Engineer: The target is an Rrf2 family transcriptional regulator from the Patescibacteria group: MKISKKAEYGLTAMVHLAKNKGKSNKAISIRKISNIEGVPFEFLSKIFSELEKAKLVTARHGANGGYVLAKNFKKITAKDIVKKLENTTSVDCSFCKKSKKCLTKNVWRKIDVAINKTLQSITLENLIK

The starting design is a 63-residue minibinder: MSDEVIERAIREVEKLIEELEELLRRLKRRGSRRRRRRIMRLIRILLSLLRFLRSLRRRFRHG

Computed backbone of the complex, before any changes:
Amino acid sequence: MKISKKAEYGLTAMVHLAKNKGKSNKAISIRKISNIEGVPFEFLSKIFSELEKAKLVTARHGANGGYVLAKNFKKITAKDIVKKLENTTSVDCSFCKKSKKCLTKNVWRKIDVAINKTLQSITLENLIK
Amino acid sequence: MSDEVIERAIREVEKLIEELEELLRRLKRRGSRRRRRRIMRLIRILLSLLRFLRSLRRRFRHG
Repeated sequence: MKISKKAEYGLTAMVHLAKNKGKSNKAISIRKISNIEGVPFEFLSKIFSELEKAKLVTARHGANGGYVLAKNFKKITAKDIVKKLENTTSVDCSFCKKSKKCLTKNVWRKIDVAINKTLQSITLENLIK
Repeated sequence: MSDEVIERAIREVEKLIEELEELLRRLKRRGSRRRRRRIMRLIRILLSLLRFLRSLRRRFRHG
């Protein structure tokens, strides 16, 4: 597992949506977020397409269209976002499947649990307060 | 506060990296090259997570 710029920008974009929900419930355009964060529009557009497919955001149509959160921001975690943008948050040792005496198997499991707990502990609510 | 959550996460990841680095030192004295490679891969994964968390801290820091 590797956490890339894609996941970082995706989480940052979600934070912008979460901040806006409390003020106006209006959609925020990709171009606006692109300008604020200095992220290329095309890259951010791909990220939003994936977030919409994952049902984390919803598109709004019209002249002032954009995106809003599809779920309560208090229930969206960094794990939810990273999992969808990187396709997994799991870490395992396929080398250890063959041997029950593999000393590193328990270490891999410990790290896998720790990474997932860490990502689950960070909510959009935590990041906007 | 957001600062406390992110700082705690960073400290926990740093602690895990330290534990793996100690394990790696023990393996250099007794272990195999293959086992050391596996531990180094875990450290790289945790460093990726650490970079992610530190970036979040920079973006959401209260000055």

Where do they meet?

Analyst: The binder's two helices cover a largely hydrophobic surface that includes target Ile3, Leu11, Trp108, Ile111, Ile115 and Leu119, with charged Glu8, Glu37 and Lys110 nearby. All structures and outcomes here are computed predictions, untested by experiment.

Engineer: In the first helix, binder Ser2 hydrogen-bonds to the backbone of target Asn126 and Lys129. What does S2A do?

Analyst: Predicted affinity is essentially unchanged, so Ser2 stays. Alanine loses those bonds and only grazes both residues, suggesting that this attachment contributes little.

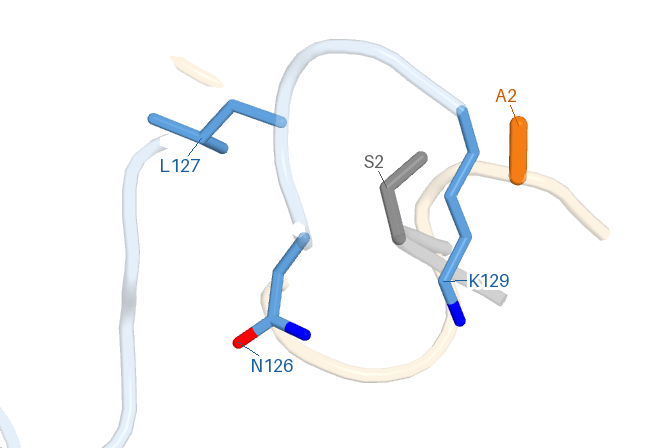
S2A near target Asn126, Leu127 and Lys129, with the old side chain gray, the new one orange and the target's residues blue. Only one of the repeated predictions is pictured each time, with dashes for its possible hydrogen bonds; only those that persist from model to model count as bonds in the text.

Engineer: Binder Glu19 forms a salt bridge with target Lys110, and second-helix Leu42 rests against target Val107, Trp108 and Ile111. What about E19M/L42Y?

Analyst: The predicted effect is negative. Met19 gives up the salt bridge and touches target Ile111, while Tyr42 trades target Val107 for Val91. The lost charge pair or the bulkier ring could be responsible; this mutant cannot separate them.

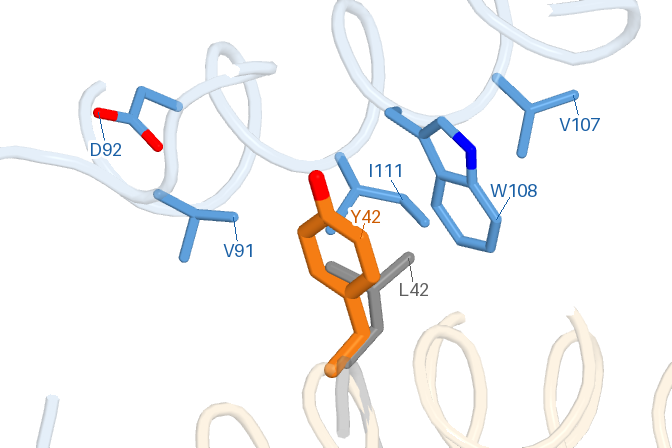
L42Y among target Val91, Val107, Trp108 and Ile111.

Engineer: Binder Arg38, in the second helix, lies against target Phe95. How does R38W fare?

Analyst: It is predicted to destabilize the complex. Tryptophan keeps Phe95 and adds target Trp108, so extra contact is no guarantee. Its large, rigid ring may fit awkwardly here.

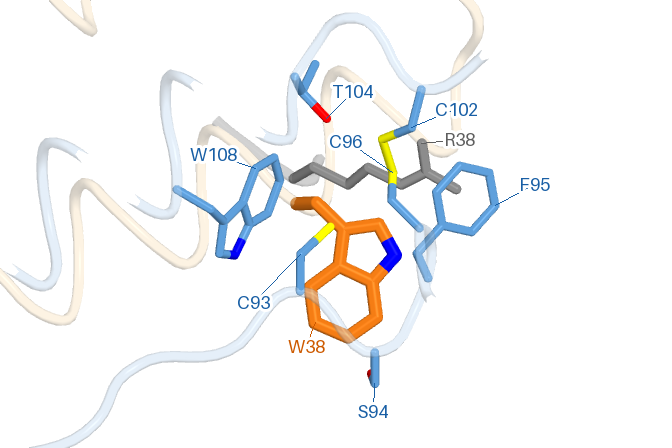
R38W beside target Cys93, Phe95 and Trp108.

Engineer: And V13L, where the binder's first-helix valine only brushes target Thr118?

Analyst: Predicted affinity is lower. Leucine makes equally little contact with Thr118, and the interface offers no clear explanation.

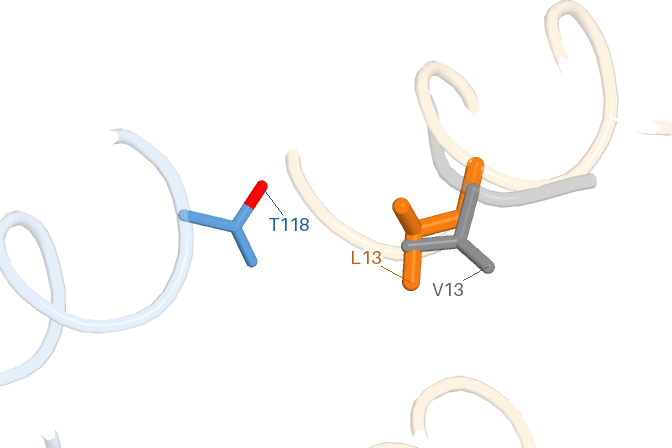
V13L near target Thr118.

Engineer: Binder Phe60 ends the second helix against target Val15 and Leu127. What happens with F60Y?

Analyst: The predicted effect is neutral, and Phe60 stays. Tyrosine keeps both partners, so the ring seems to do the work, with the hydroxyl adding no evident benefit.

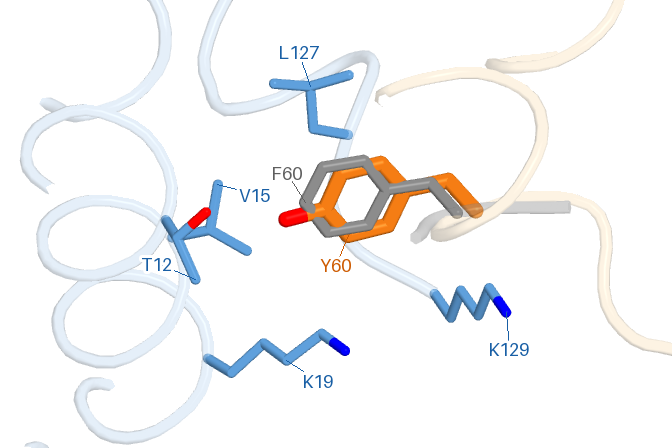
F60Y beside target Val15 and Leu127.

Engineer: Midway along that helix, binder Leu49 contacts target Ile3, Ile115 and Leu119. What about L49F?

Analyst: That is a predicted gain, and it becomes the best design so far. Phenylalanine keeps those partners and reaches target Thr118, while binder Ile45 picks up target Trp108. The ring probably fills this hydrophobic patch more fully, outweighing the loss of binder Ser48's hydrogen bond to the target Ile3 backbone and binder Phe52's contact with target Leu119.

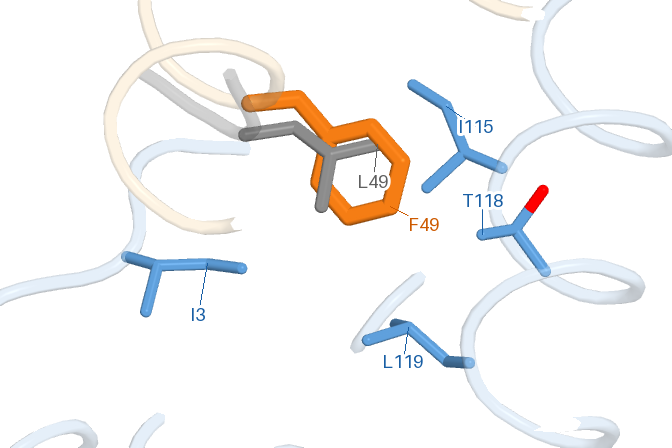
L49F among target Ile3, Ile115, Thr118 and Leu119.

Engineer: Binder Met1 has no lasting target contact, and second-helix Arg35 touches target Leu103 and Thr104. What does M1S/R35E do on top of L49F?

Analyst: Predicted affinity is higher, so both mutations join the best design so far. Ser1 stays clear of the target, and Glu35 keeps arginine's partners, so contacts don't explain it. Glutamate might ease repulsion within an arginine-rich stretch facing a lysine-rich target, but neither mutation can be credited alone.

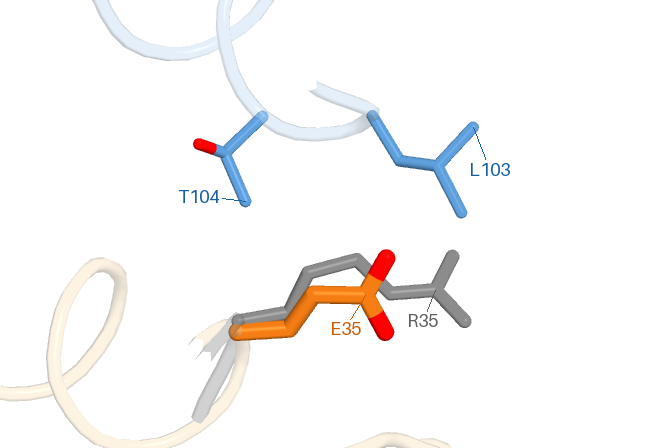
R35E beside target Leu103 and Thr104.

Engineer: Binder Phe52 sits against target Ile3, Glu8 and Leu11. How about F52P?

Analyst: It brings a large predicted loss. The mutant has no reliable placement on the target, so its contacts cannot be read. Proline removes the aromatic ring and lacks the backbone NH that a helix needs, so it probably damages both packing and the binding helix.

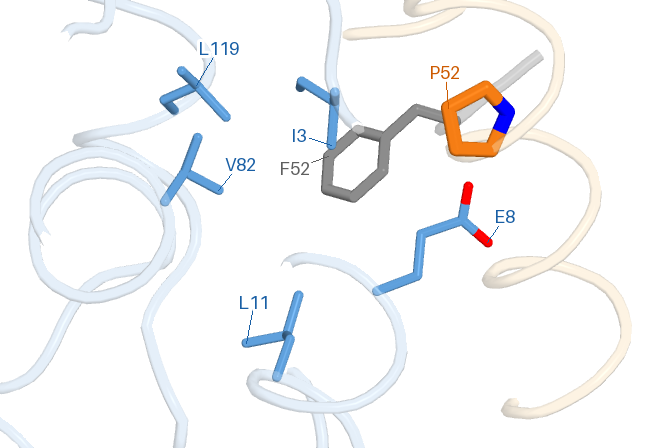
F52P laid onto the earlier design's pose, near target Ile3, Glu8 and Leu11.

Engineer: Binder Ser48 now just skims target Lys2, and binder Phe60 touches target Thr12, Val15 and Leu127. What comes of S48N/F60Y?

Analyst: Predicted affinity hardly moves, and neither mutation is kept. Asn48 remains marginal, and Tyr60 holds Val15 and Leu127 but loses Thr12. Hydrogen bonds from binder Ser55 to target Glu8 and binder Arg59 to target Thr12 also disappear, suggesting that they are dispensable.

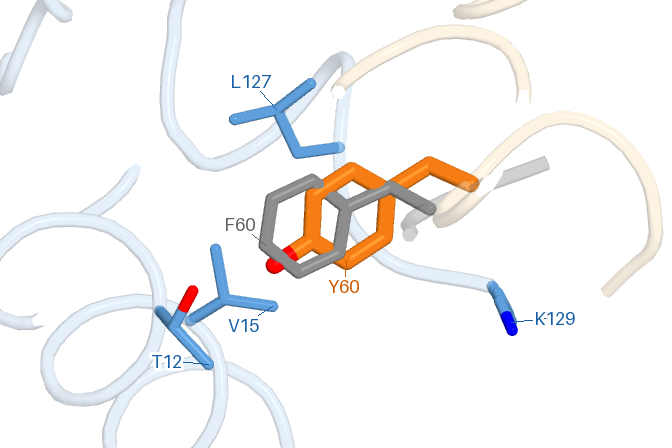
F60Y near target Thr12, Val15 and Leu127.

Engineer: Binder Arg38 now lies only loosely against target Cys93, Phe95, Cys102, Thr104 and Trp108. What about R38L?

Analyst: There is no clear predicted change, so arginine stays. Leucine settles against Cys93, Phe95 and Trp108. This patch apparently accepts a moderate aliphatic side chain without rewarding it.

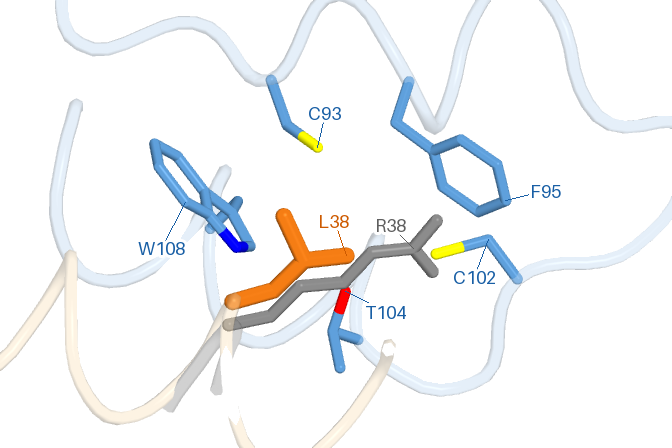
R38L among target Cys93, Phe95 and Trp108.

Engineer: Binder Ser55 hydrogen-bonds to target Glu8. How does S55R compare?

Analyst: It comes out about level in predicted affinity and is not kept. Arginine forms a salt bridge with Glu8, while binder Arg59 loses its hydrogen bond to target Thr12. The cost of shedding water may offset the new charge pair.

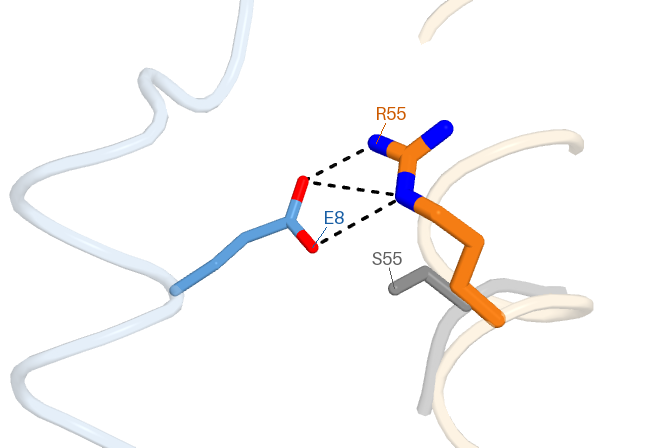
S55R beside target Glu8.

Engineer: And L53A, where the binder's leucine leans on target Thr118?

Analyst: The predicted effect is negative. Alanine makes no persistent target contact, and binder Arg59 again loses its hydrogen bond. Leucine's length is probably needed to cover this part of the target helix.

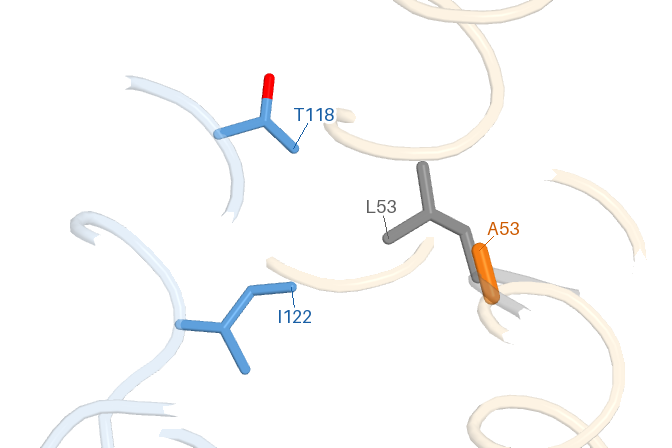
L53A near target Thr118 and Ile122.

Engineer: Binder Leu56 meets target Leu11. What does L56F do?

Analyst: The mutation is predicted to destabilize the complex. Phenylalanine keeps Leu11 and adds target Leu127, but binder Ile45 loses target Val91 and binder Leu53 loses target Thr118. The ring may nudge the helix out of its seat.

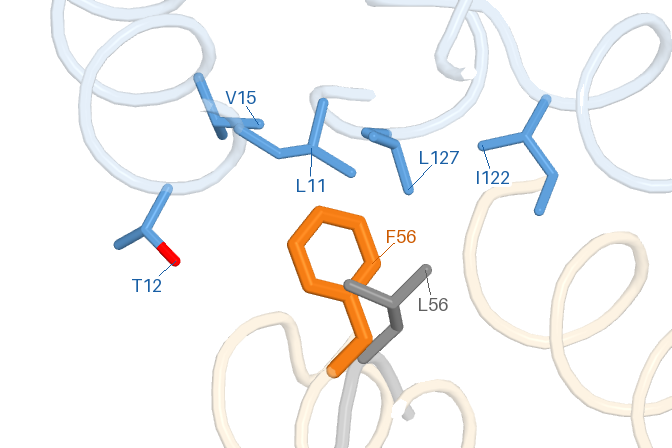
L56F among target Leu11, Val15 and Leu127.

Engineer: Binder Arg59 touches and hydrogen-bonds to target Thr12, and forms a salt bridge with target Glu37. What about R59K?

Analyst: Predicted affinity holds steady, and Arg59 remains. Lysine loses the hydrogen bond but keeps the packing and the salt bridge, so a long, positive side chain appears sufficient.

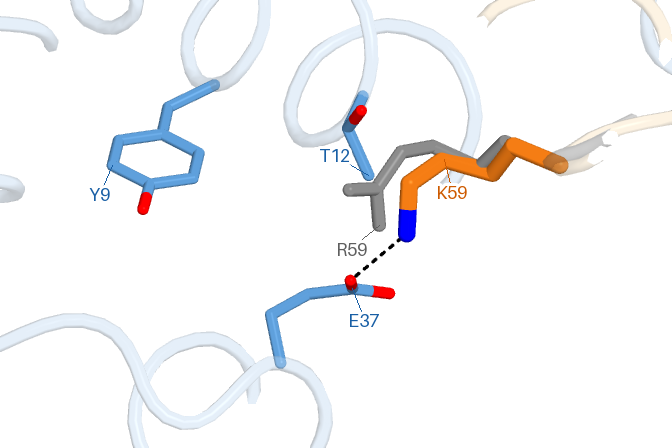
R59K beside target Thr12 and Glu37.

Engineer: Binder Leu42 still contacts target Val107, Trp108 and Ile111. What happens with L42E?

Analyst: Predicted affinity is much lower. Glutamate stays against Trp108 and Ile111 but loses Val107, and binder Arg41 and Ile45 both let go of Trp108. Placing a charge among hydrophobic side chains, without a salt bridge, is the likely cost.

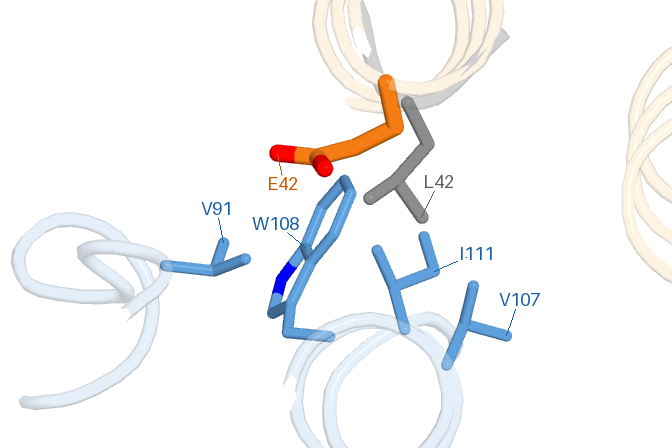
L42E among target Val107, Trp108 and Ile111.

Engineer: Take R38F/F60Y, with binder Arg38 loosely near the target's Phe95 patch and binder Phe60 on target Thr12, Val15 and Leu127. How does it fare?

Analyst: The pair gives a predicted loss. Phe38 contacts target Cys93, Thr104 and Trp108, and Tyr60 loses Thr12. Binder Glu35, Arg41 and Leu42 lose target Leu103, Trp108 and Val107, respectively. Since F60Y alone was neutral earlier and R38W unfavorable, I suspect the ring at 38, though this mutant doesn't isolate it.

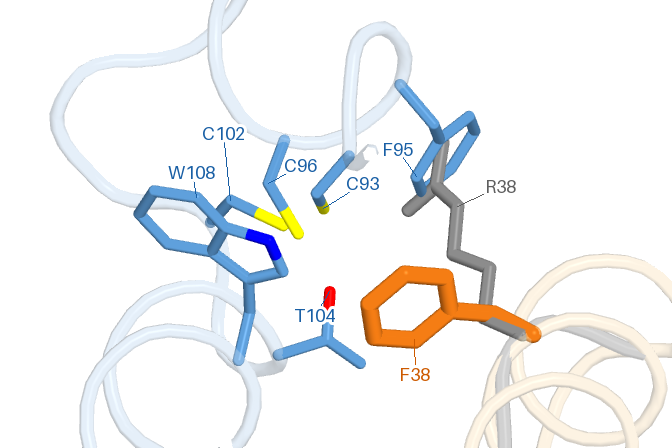
R38F among target Cys93, Thr104 and Trp108.

Engineer: First-helix Leu16 of the binder touches target Ile111, and binder Ser55 bonds to target Glu8. What about L16V/S55R?

Analyst: The predicted effect is roughly neutral, so neither is adopted. Val16 contacts target Lys110 instead, and Arg55 again pairs with Glu8. Binder Leu20 gains target Val107, and binder Leu27 and Ile39 gain target Leu103, perhaps offsetting lost contacts with target Thr104 and Trp108.

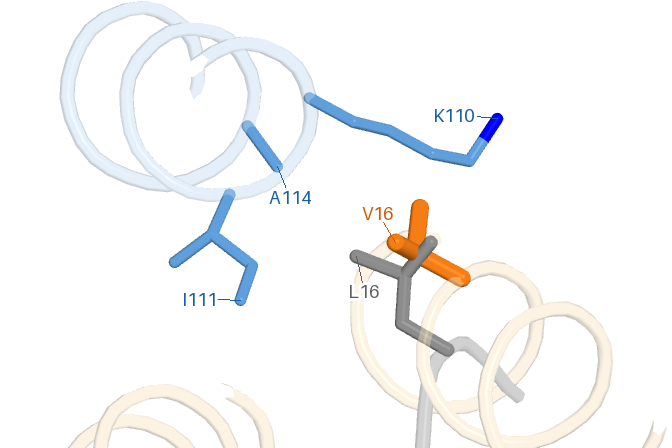
L16V near target Lys110, Ile111 and Ala114.

Engineer: Which design is best overall?

Analyst: The one carrying M1S/R35E/L49F, with higher predicted affinity than the start and a confidently modelled interface: SSDEVIERAIREVEKLIEELEELLRRLKRRGSRRERRRIMRLIRILLSFLRFLRSLRRRFRHG

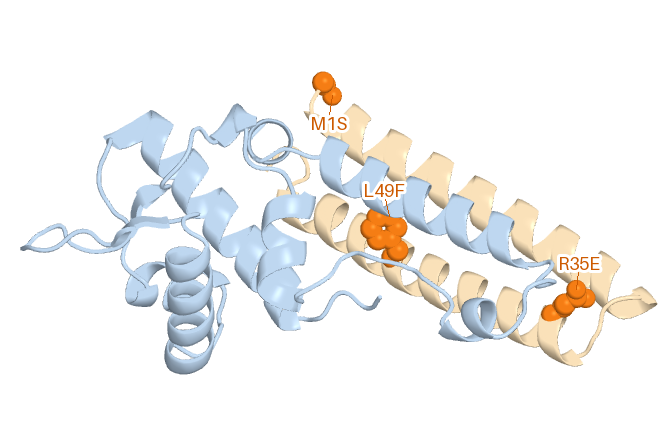
The final complex, with the target pale blue, the binder pale orange and side chains that differ from the start as orange spheres.

Engineer: What does this target want from a binder?

Analyst: The predictions favor an unbroken second helix with a hydrophobic face: leucine at binder position 42 against target Val107, Trp108 and Ile111, phenylalanine at 49 over target Ile3, Ile115, Thr118 and Leu119, and phenylalanine at 52 against target Ile3 and Leu11. They favor leucines at 53 and 56, valine over leucine at 13, and Ser1 with Glu35 as a pair.

The polar contacts look more forgiving. Binder position 59 takes arginine or lysine opposite target Glu37, 55 takes serine or arginine opposite target Glu8, and 60 accepts phenylalanine or tyrosine. The predictions argue most strongly against a negative charge at 42 and proline at 52, and also against alanine at 53 and aromatic bulk at 38 or 56. A larger side chain is predicted to help at 49, but added contact elsewhere often brings no benefit.